Student: Which surface of the DUF2288 domain-containing protein from Pseudomonadota does this binder cover? The target sequence may be only one domain of the protein.
Target: MTNNNKLQPREPEDIRSRLLKERGPIDYLEVQKFFAKGVILVVDAQLDLVDVAEKVHADDTACIEEWINDKLVIRAHDEHAKKWLDNNSRFEAVTMMPWVLVQEINQDNDEKTQ
Starting binder, 72 residues: SKEFSKEMTFEDFRLMRKFYKLFEKLRKNSGLSAEEAADQIAEELKDDFGGNKELEAFVKSMVIRVVELFQN

Predicted structure:
């Protein structure tokens, strides 16, 4: 196996900047579809969604293992889905395939509400 | 159910990521269908699954379904 780390111009944009651009609201119907497939990871409010995505991208196994063991990153389950429906929850999401990392929006900063 | 049948462990998370990365690389380089690529990666990662056929089937199904959702 040849090591494919030959020099290319290093991308100057760091991964965090890219993830901040990719972070965005997710349609409830899309959340529901991904939940049905079991790939929604709920990120606890005490963590920053982009921080988590950055660590997943970097495969920082120590951080990720700690978060999972502490229940700060968990796979969504039926109780989550029920609460989301009851509350008309809104989310920000970042995709780290095959996972969709979501965090509920508790502020109506840029959201249109009725 | 009150809870999903089992909580995701770190090992489950790691395996899903590993599987997906190999799966996507294989599909990009081979032109295989999602199912064909998933079958090959499952065989390649047989030791990682530890003979747990339920976990293997679950991971294959999830990766295939996720890829289908991101295609139009």

Tutor: A greasy patch with a charged rim. The target's L41, V56, I64, I68, M97, P98 and W99 supply the grease, and its K33, K37, D59, E65, K71 and R75 supply charge around it. The binder's first loop, helix 1 and helix 3 cover this surface. In the loop, E7 forms a salt bridge with the target's K71. On helix 1, F10, F13 and M16 lie against the greasy patch, while R17 and K21 form salt bridges with the target's D59. R17's side chain also hydrogen-bonds to the target's backbone at V56 and M97. Helix 3 adds M62, V66, L69 and F70. Every structure and every binding outcome discussed here is computational; none has been measured in a laboratory.

Student: Start with a double variant, F10M with M62V. On helix 1, F10 touches the target's T61, I64, E65 and I68. On helix 3, M62 touches the target's V39 and W99. What binding outcome is expected relative to the starting design?

Tutor: Likely impaired relative to the reference, so the starting design stays the incumbent. In the model the binder shifts on the target. M10 keeps only E65, and V62 now meets P98 instead of V39 and W99. Probably the slimmer methionine fills less of the space that the phenylalanine ring occupied, but this pair can't tell us how much each substitution matters.

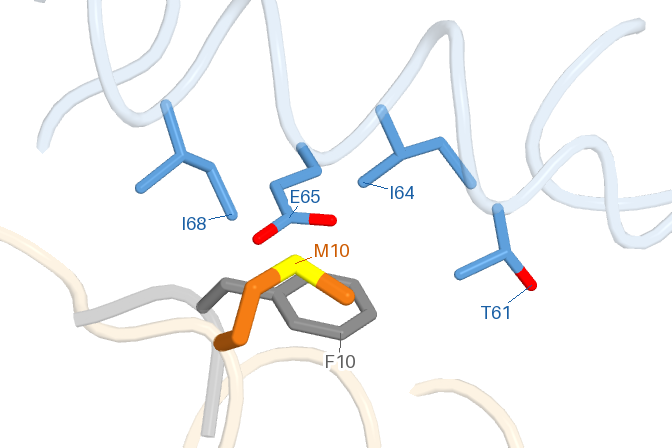
F10M on the binder, with the old side chain in gray, the new one in orange and the target's T61, I64, E65 and I68 in blue. Here and below, any dashes link polar atoms that lie close in one sampled model; the text counts only contacts that most of the models share.

Student: Next, F58L with F70S, both on helix 3. F58 makes only marginal contact with the target's R75, while F70 rests on the target's F34 and M97. What's the verdict?

Tutor: Unfavourable, with much weaker binding predicted. The incumbent is unchanged. The model can't settle on a way for this variant to dock, so there are no new contacts to read. Serine is small and polar where F70 offered a large greasy ring, which may be the heavier loss, though the two substitutions are not separated.

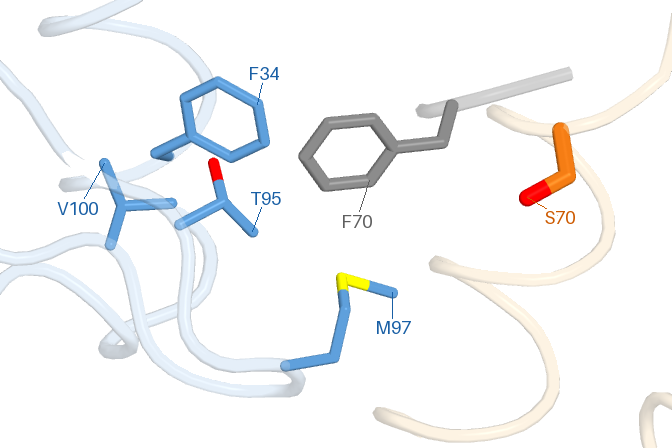
F70S laid onto the earlier design's pose, beside the target's F34, T95, M97 and V100.

Student: What about M8Y with M16F? M8, in the loop, touches the target's L41, I68, R75 and W99. M16, on helix 1, touches the target's P98 and W99. Is the pair an upgrade?

Tutor: No, a large downgrade by prediction, and the incumbent stays. Again no reliable docked arrangement emerges. Both substitutions replace a flexible methionine with a stiffer aromatic side chain, and one or both may fit poorly against this patch. The pair doesn't say which.

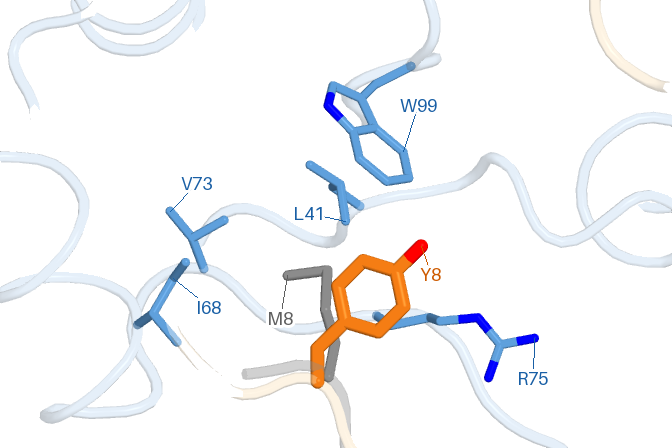
M8Y on the binder, beside the target's L41, I68, V73, R75 and W99.

Student: Now a single substitution, D12E on helix 1. D12 has no lasting contact with the target. Is the change helpful or harmful to the complex?

Tutor: Helpful, according to the predictions. D12E is carried forward, and the design bearing it becomes the incumbent. E12 forms a salt bridge with the target's R75, although M62 loses its contact with the target's W99. Glutamate has the same charge as aspartate on a longer side chain, which probably helps it hold on to R75.

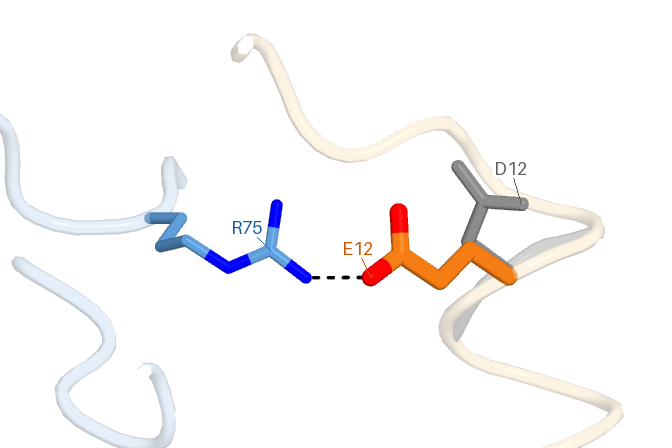
D12E on the binder, beside the target's R75.

Student: On top of that, take S5P with F13A. S5, in the loop, has no lasting contact with the target. F13, on helix 1, touches the target's L41, V56, I64, I68 and W99. I'm wondering whether this pair makes a weaker binder.

Tutor: Not weaker; stronger, in fact, as modelled. Both substitutions are carried forward with D12E in the new incumbent. P5's backbone now hydrogen-bonds to the target's R75, while A13 keeps only a light touch on I68 and W99. Elsewhere, R17's side chain gains a hydrogen bond to the target's backbone at H57, and F70 reaches the target's V100. The new bonds may outweigh the grease lost at position 13, but nothing here shows what either substitution does alone.

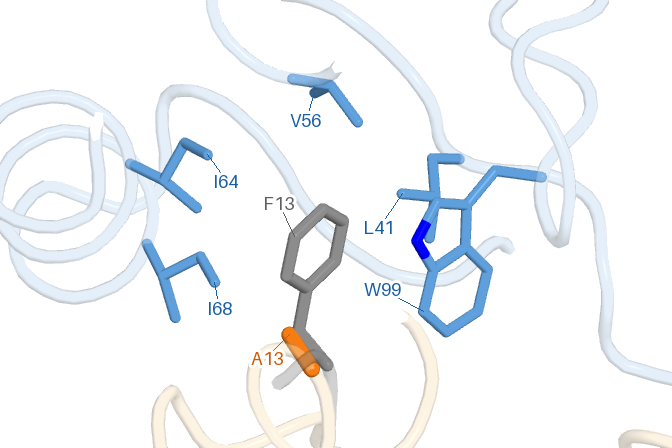
F13A on the binder, beside the target's L41, V56, I64, I68 and W99.

Student: Back to position 10, with F10I alone. F10 still touches the target's T61, I64, E65 and I68. What outcome is expected against the incumbent?

Tutor: Likely impaired, so the incumbent holds. I10 keeps I64, E65 and I68 but loses T61. Isoleucine is greasy too, but smaller than phenylalanine and without its flat ring, so it probably covers less of this spot.

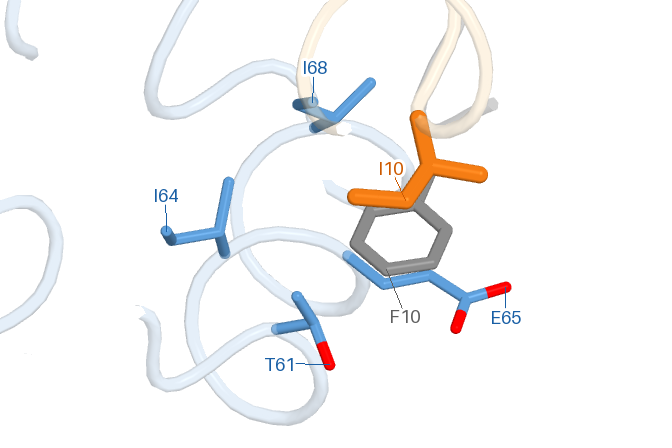
F10I on the binder, beside the target's T61, I64, E65 and I68.

Student: And T9I, in the loop? T9 only grazes the target's I68. What's the verdict?

Tutor: Unfavourable, with far weaker binding predicted. The incumbent stays. The model finds no dependable docking for the variant. T9's slight contact doesn't explain so large a drop. The change does swap a polar side chain for a greasy one, but linking that to the result is a guess.

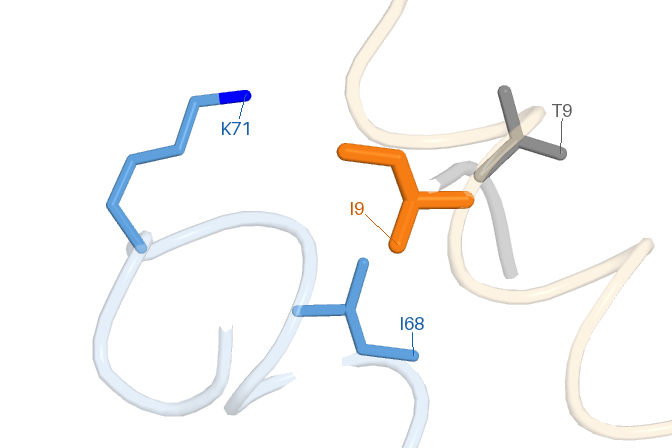
T9I laid onto the earlier design's pose, beside the target's I68 and K71.

Student: Consider A13E with M16V, both on helix 1. A13 lightly touches the target's I68 and W99, and M16 rests on the target's P98 and W99. Is that an upgrade?

Tutor: No, the predictions make it a severe downgrade, and the incumbent remains. E13 actually gains contact, lying against I68 and W99 and hydrogen-bonding to W99. V16 keeps W99 but loses P98. Meanwhile R17 loses its hydrogen bonds to the target's backbone at V56 and H57, and F4 loses the target's R75. A charged side chain placed against greasy I68 may be part of the cost, but the two substitutions can't be told apart.

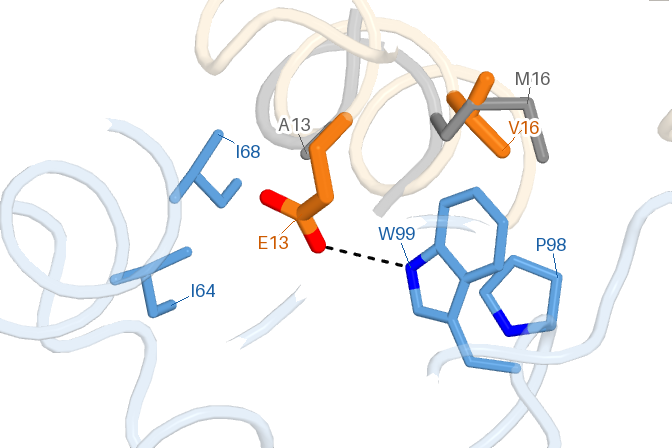
A13E and M16V on the binder, beside the target's I64, I68, P98 and W99.

Student: How about P5K with F10K? P5's backbone hydrogen-bonds to the target's R75, and F10 has its usual neighbours, T61, I64, E65 and I68. Would this help or harm the complex?

Tutor: Harmful, and strongly so by prediction. The incumbent is kept. The model gives no trustworthy docked arrangement. Lysine at position 10 puts a charge where a greasy ring met I64 and I68, a likely problem, but this pair alone can't assign the blame.

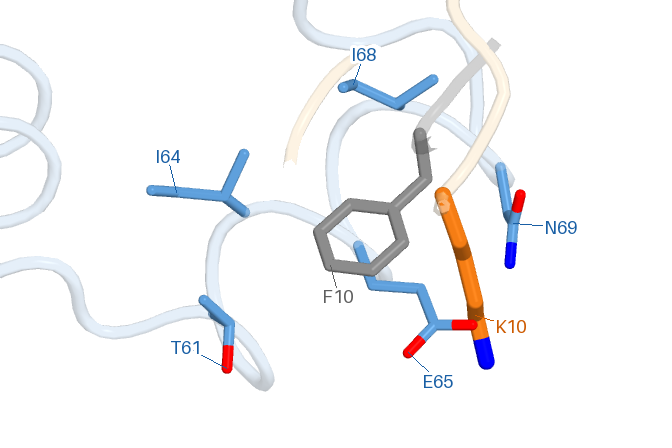
F10K laid onto the earlier design's pose, beside the target's T61, I64, E65, I68 and N69.

Student: Then E3M with Y20F. E3, in the loop, has no lasting contact with the target, and Y20, on helix 1, touches the target's M97 and P98. Could you tell me whether this makes a weaker binder?

Tutor: Yes, a weaker binder is predicted, and the incumbent stands. F20 still touches M97 and P98, and M3 contacts nothing lasting. V66 loses its contact with the target's V39. Those contacts don't really explain the result. Y20F does remove a polar hydroxyl, but whether that matters is unclear.

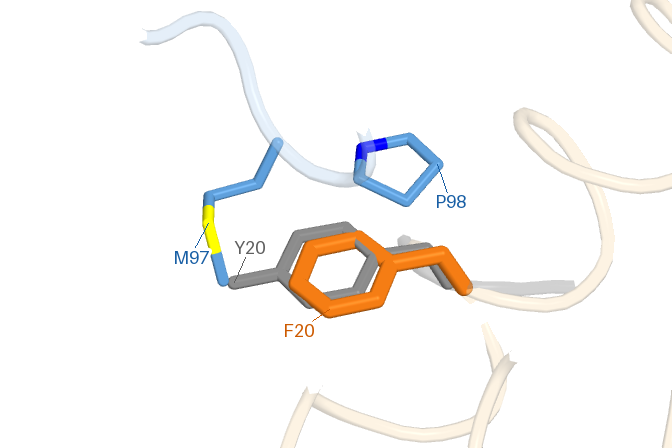
Y20F on the binder, beside the target's M97 and P98.

Student: F10M came up earlier alongside M62V. What is expected of it alone in the incumbent, where F10 touches the target's T61, I64, E65 and I68?

Tutor: Likely impaired relative to the reference, so F10 is retained. M10 holds T61, I64 and E65 but loses I68. As with isoleucine, the likely reason is that a side chain without the broad ring covers less of the greasy surface.

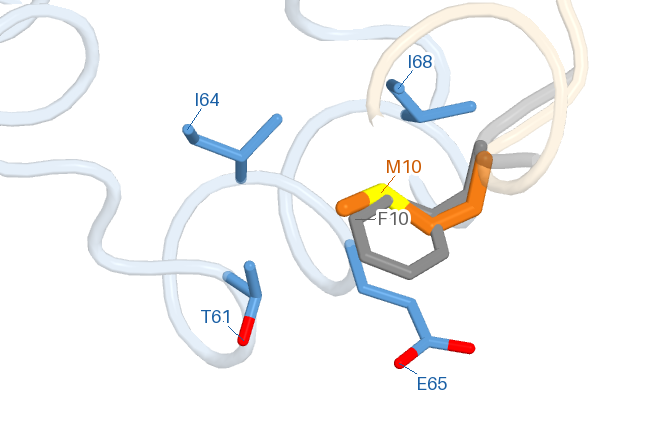
F10M in the later design, beside the target's T61, I64, E65 and I68.

Student: And F10L, starting from those same contacts? What's the verdict?

Tutor: Unfavourable, with weaker binding predicted. The incumbent doesn't change. L10 keeps T61 and E65 but loses both I64 and I68. Leucine is greasy enough, so its smaller size and missing ring are again the likely shortcoming.

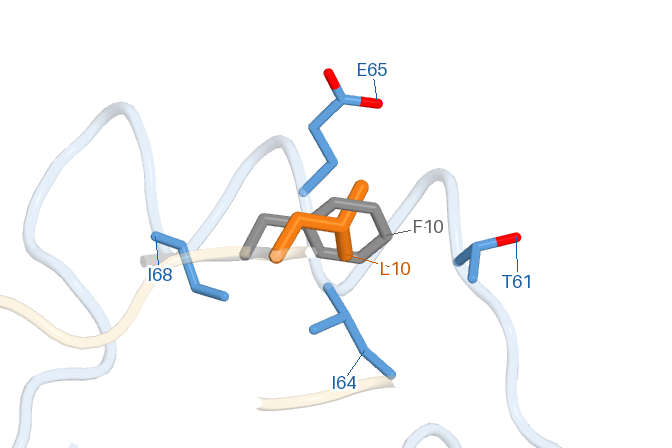
F10L on the binder, beside the target's T61, I64, E65 and I68.

Student: Let's take F4N with A13P. F4, in the loop, touches the target's K37, G38 and R75. A13, on helix 1, just brushes the target's I68 and W99. Is this one an upgrade?

Tutor: No, a steep downgrade in the predictions, and the incumbent stays. The docked arrangement is too uncertain to read contacts from. Proline often disrupts a helix, and asparagine gives up F4's greasy ring. Either could be responsible.

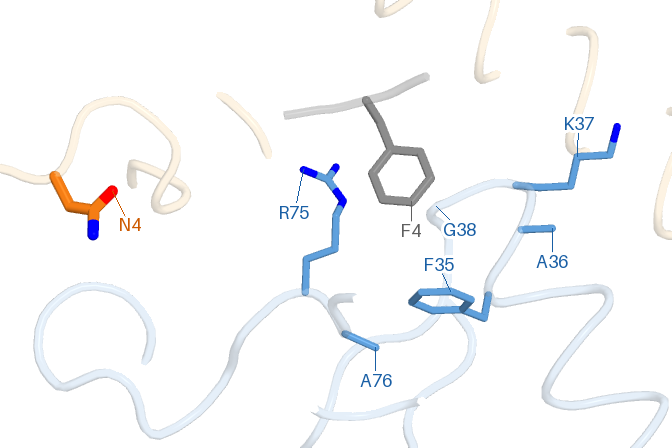
F4N laid onto the earlier design's pose, beside the target's F35, A36, K37, G38, R75 and A76.

Student: Now F10K without P5K. F10 again starts against the target's T61, I64, E65 and I68. Helpful or harmful?

Tutor: Harmful, with a large predicted loss, so the incumbent is kept. The binder shifts, and K10 makes only slight contact with the target's N69. M8 loses R75, M16 loses P98, and R17 loses its hydrogen bond to the backbone at V56. This isolates the substitution: lysine's charge probably suits the greasy I64 and I68 badly, even with the negative E65 nearby.

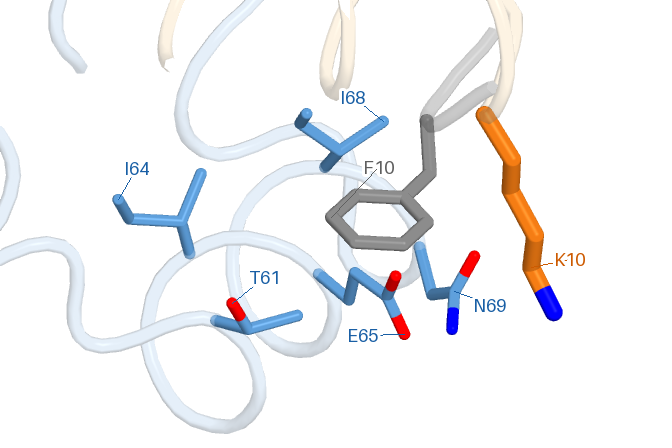
F10K alone on the binder, beside the target's T61, I64, E65, I68 and N69.

Student: What about M8D, in the loop? M8 touches the target's L41, I68, R75 and W99. Would aspartate there make a weaker binder?

Tutor: Yes, a much weaker one, by prediction. The incumbent is unchanged. No credible docked arrangement comes out. Aspartate could in principle attract the positive R75, but it is short and charged, and probably a poor partner for L41, I68 and W99.

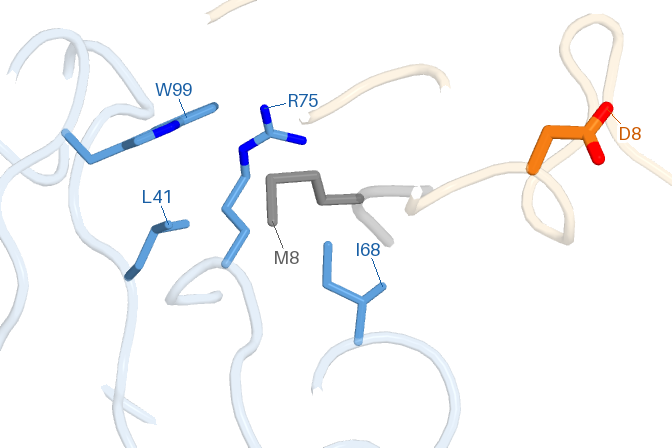
M8D laid onto the earlier design's pose, beside the target's L41, I68, R75 and W99.

Student: Try R65G with L69A, both on helix 3. R65 makes marginal contact with the target's K37, and L69 touches the target's K33, F34 and K37. What's the expected outcome against the incumbent?

Tutor: Likely improved relative to the reference, and both substitutions are carried forward. A69 still touches K33, F34 and K37, and its backbone now hydrogen-bonds to K33. G65 stays at the edge of K37. Removing R65's positive charge near the positive K37 may help, but the pair leaves each contribution open.

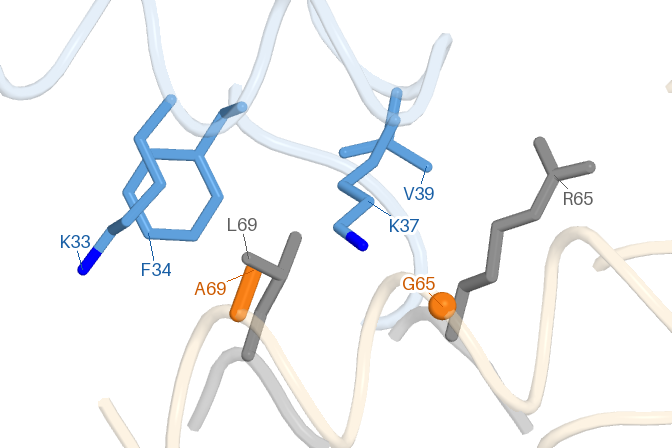
R65G and L69A on the binder, beside the target's K33, F34, K37 and V39.

Student: So where does that leave the best design?

Tutor: It is this latest incumbent, which carries S5P, D12E, F13A, R65G and L69A. It is predicted to bind far better than the starting design.
Final binder: SKEFPKEMTFEEARLMRKFYKLFEKLRKNSGLSAEEAADQIAEELKDDFGGNKELEAFVKSMVIGVVEAFQN

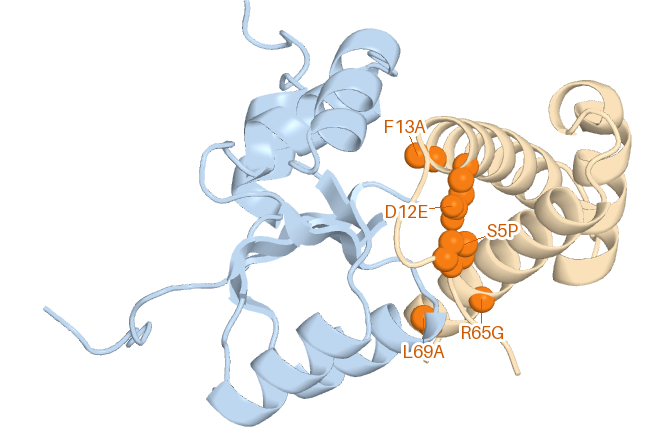
The whole final complex, with the target in pale blue, the binder in pale orange and the side chains that differ from the start as orange spheres.

Student: What, then, does this target want from a binder?

Tutor: The predictions favor a broad aromatic at position 10, against the target's T61, I64, E65 and I68. Methionine, isoleucine and leucine each fall short there, and lysine does far worse. Position 8 wants a greasy, uncharged side chain facing L41, I68 and W99. Methionine serves, aspartate fails alone, and tyrosine failed only in a pair. Position 12 favors glutamate, for its salt bridge with R75.

Other lessons are less certain because substitutions came together. Proline at 5 and alanine at 13 arrived as a favorable pair, as did glycine at 65 and alanine at 69, so small side chains seem acceptable at 13 and 69. Glutamate or proline at 13 appeared only in losing pairs. So did changes to F4, M16, Y20 and F70, which makes keeping those four the cautious choice. T9 is also best left alone, though its contacts don't say why. R17 and K21, which pair with D59, and E7, which pairs with K71, were never varied, but their contacts argue for keeping those charges. Above all, avoid putting charge against the greasy patch or trimming the ring at position 10.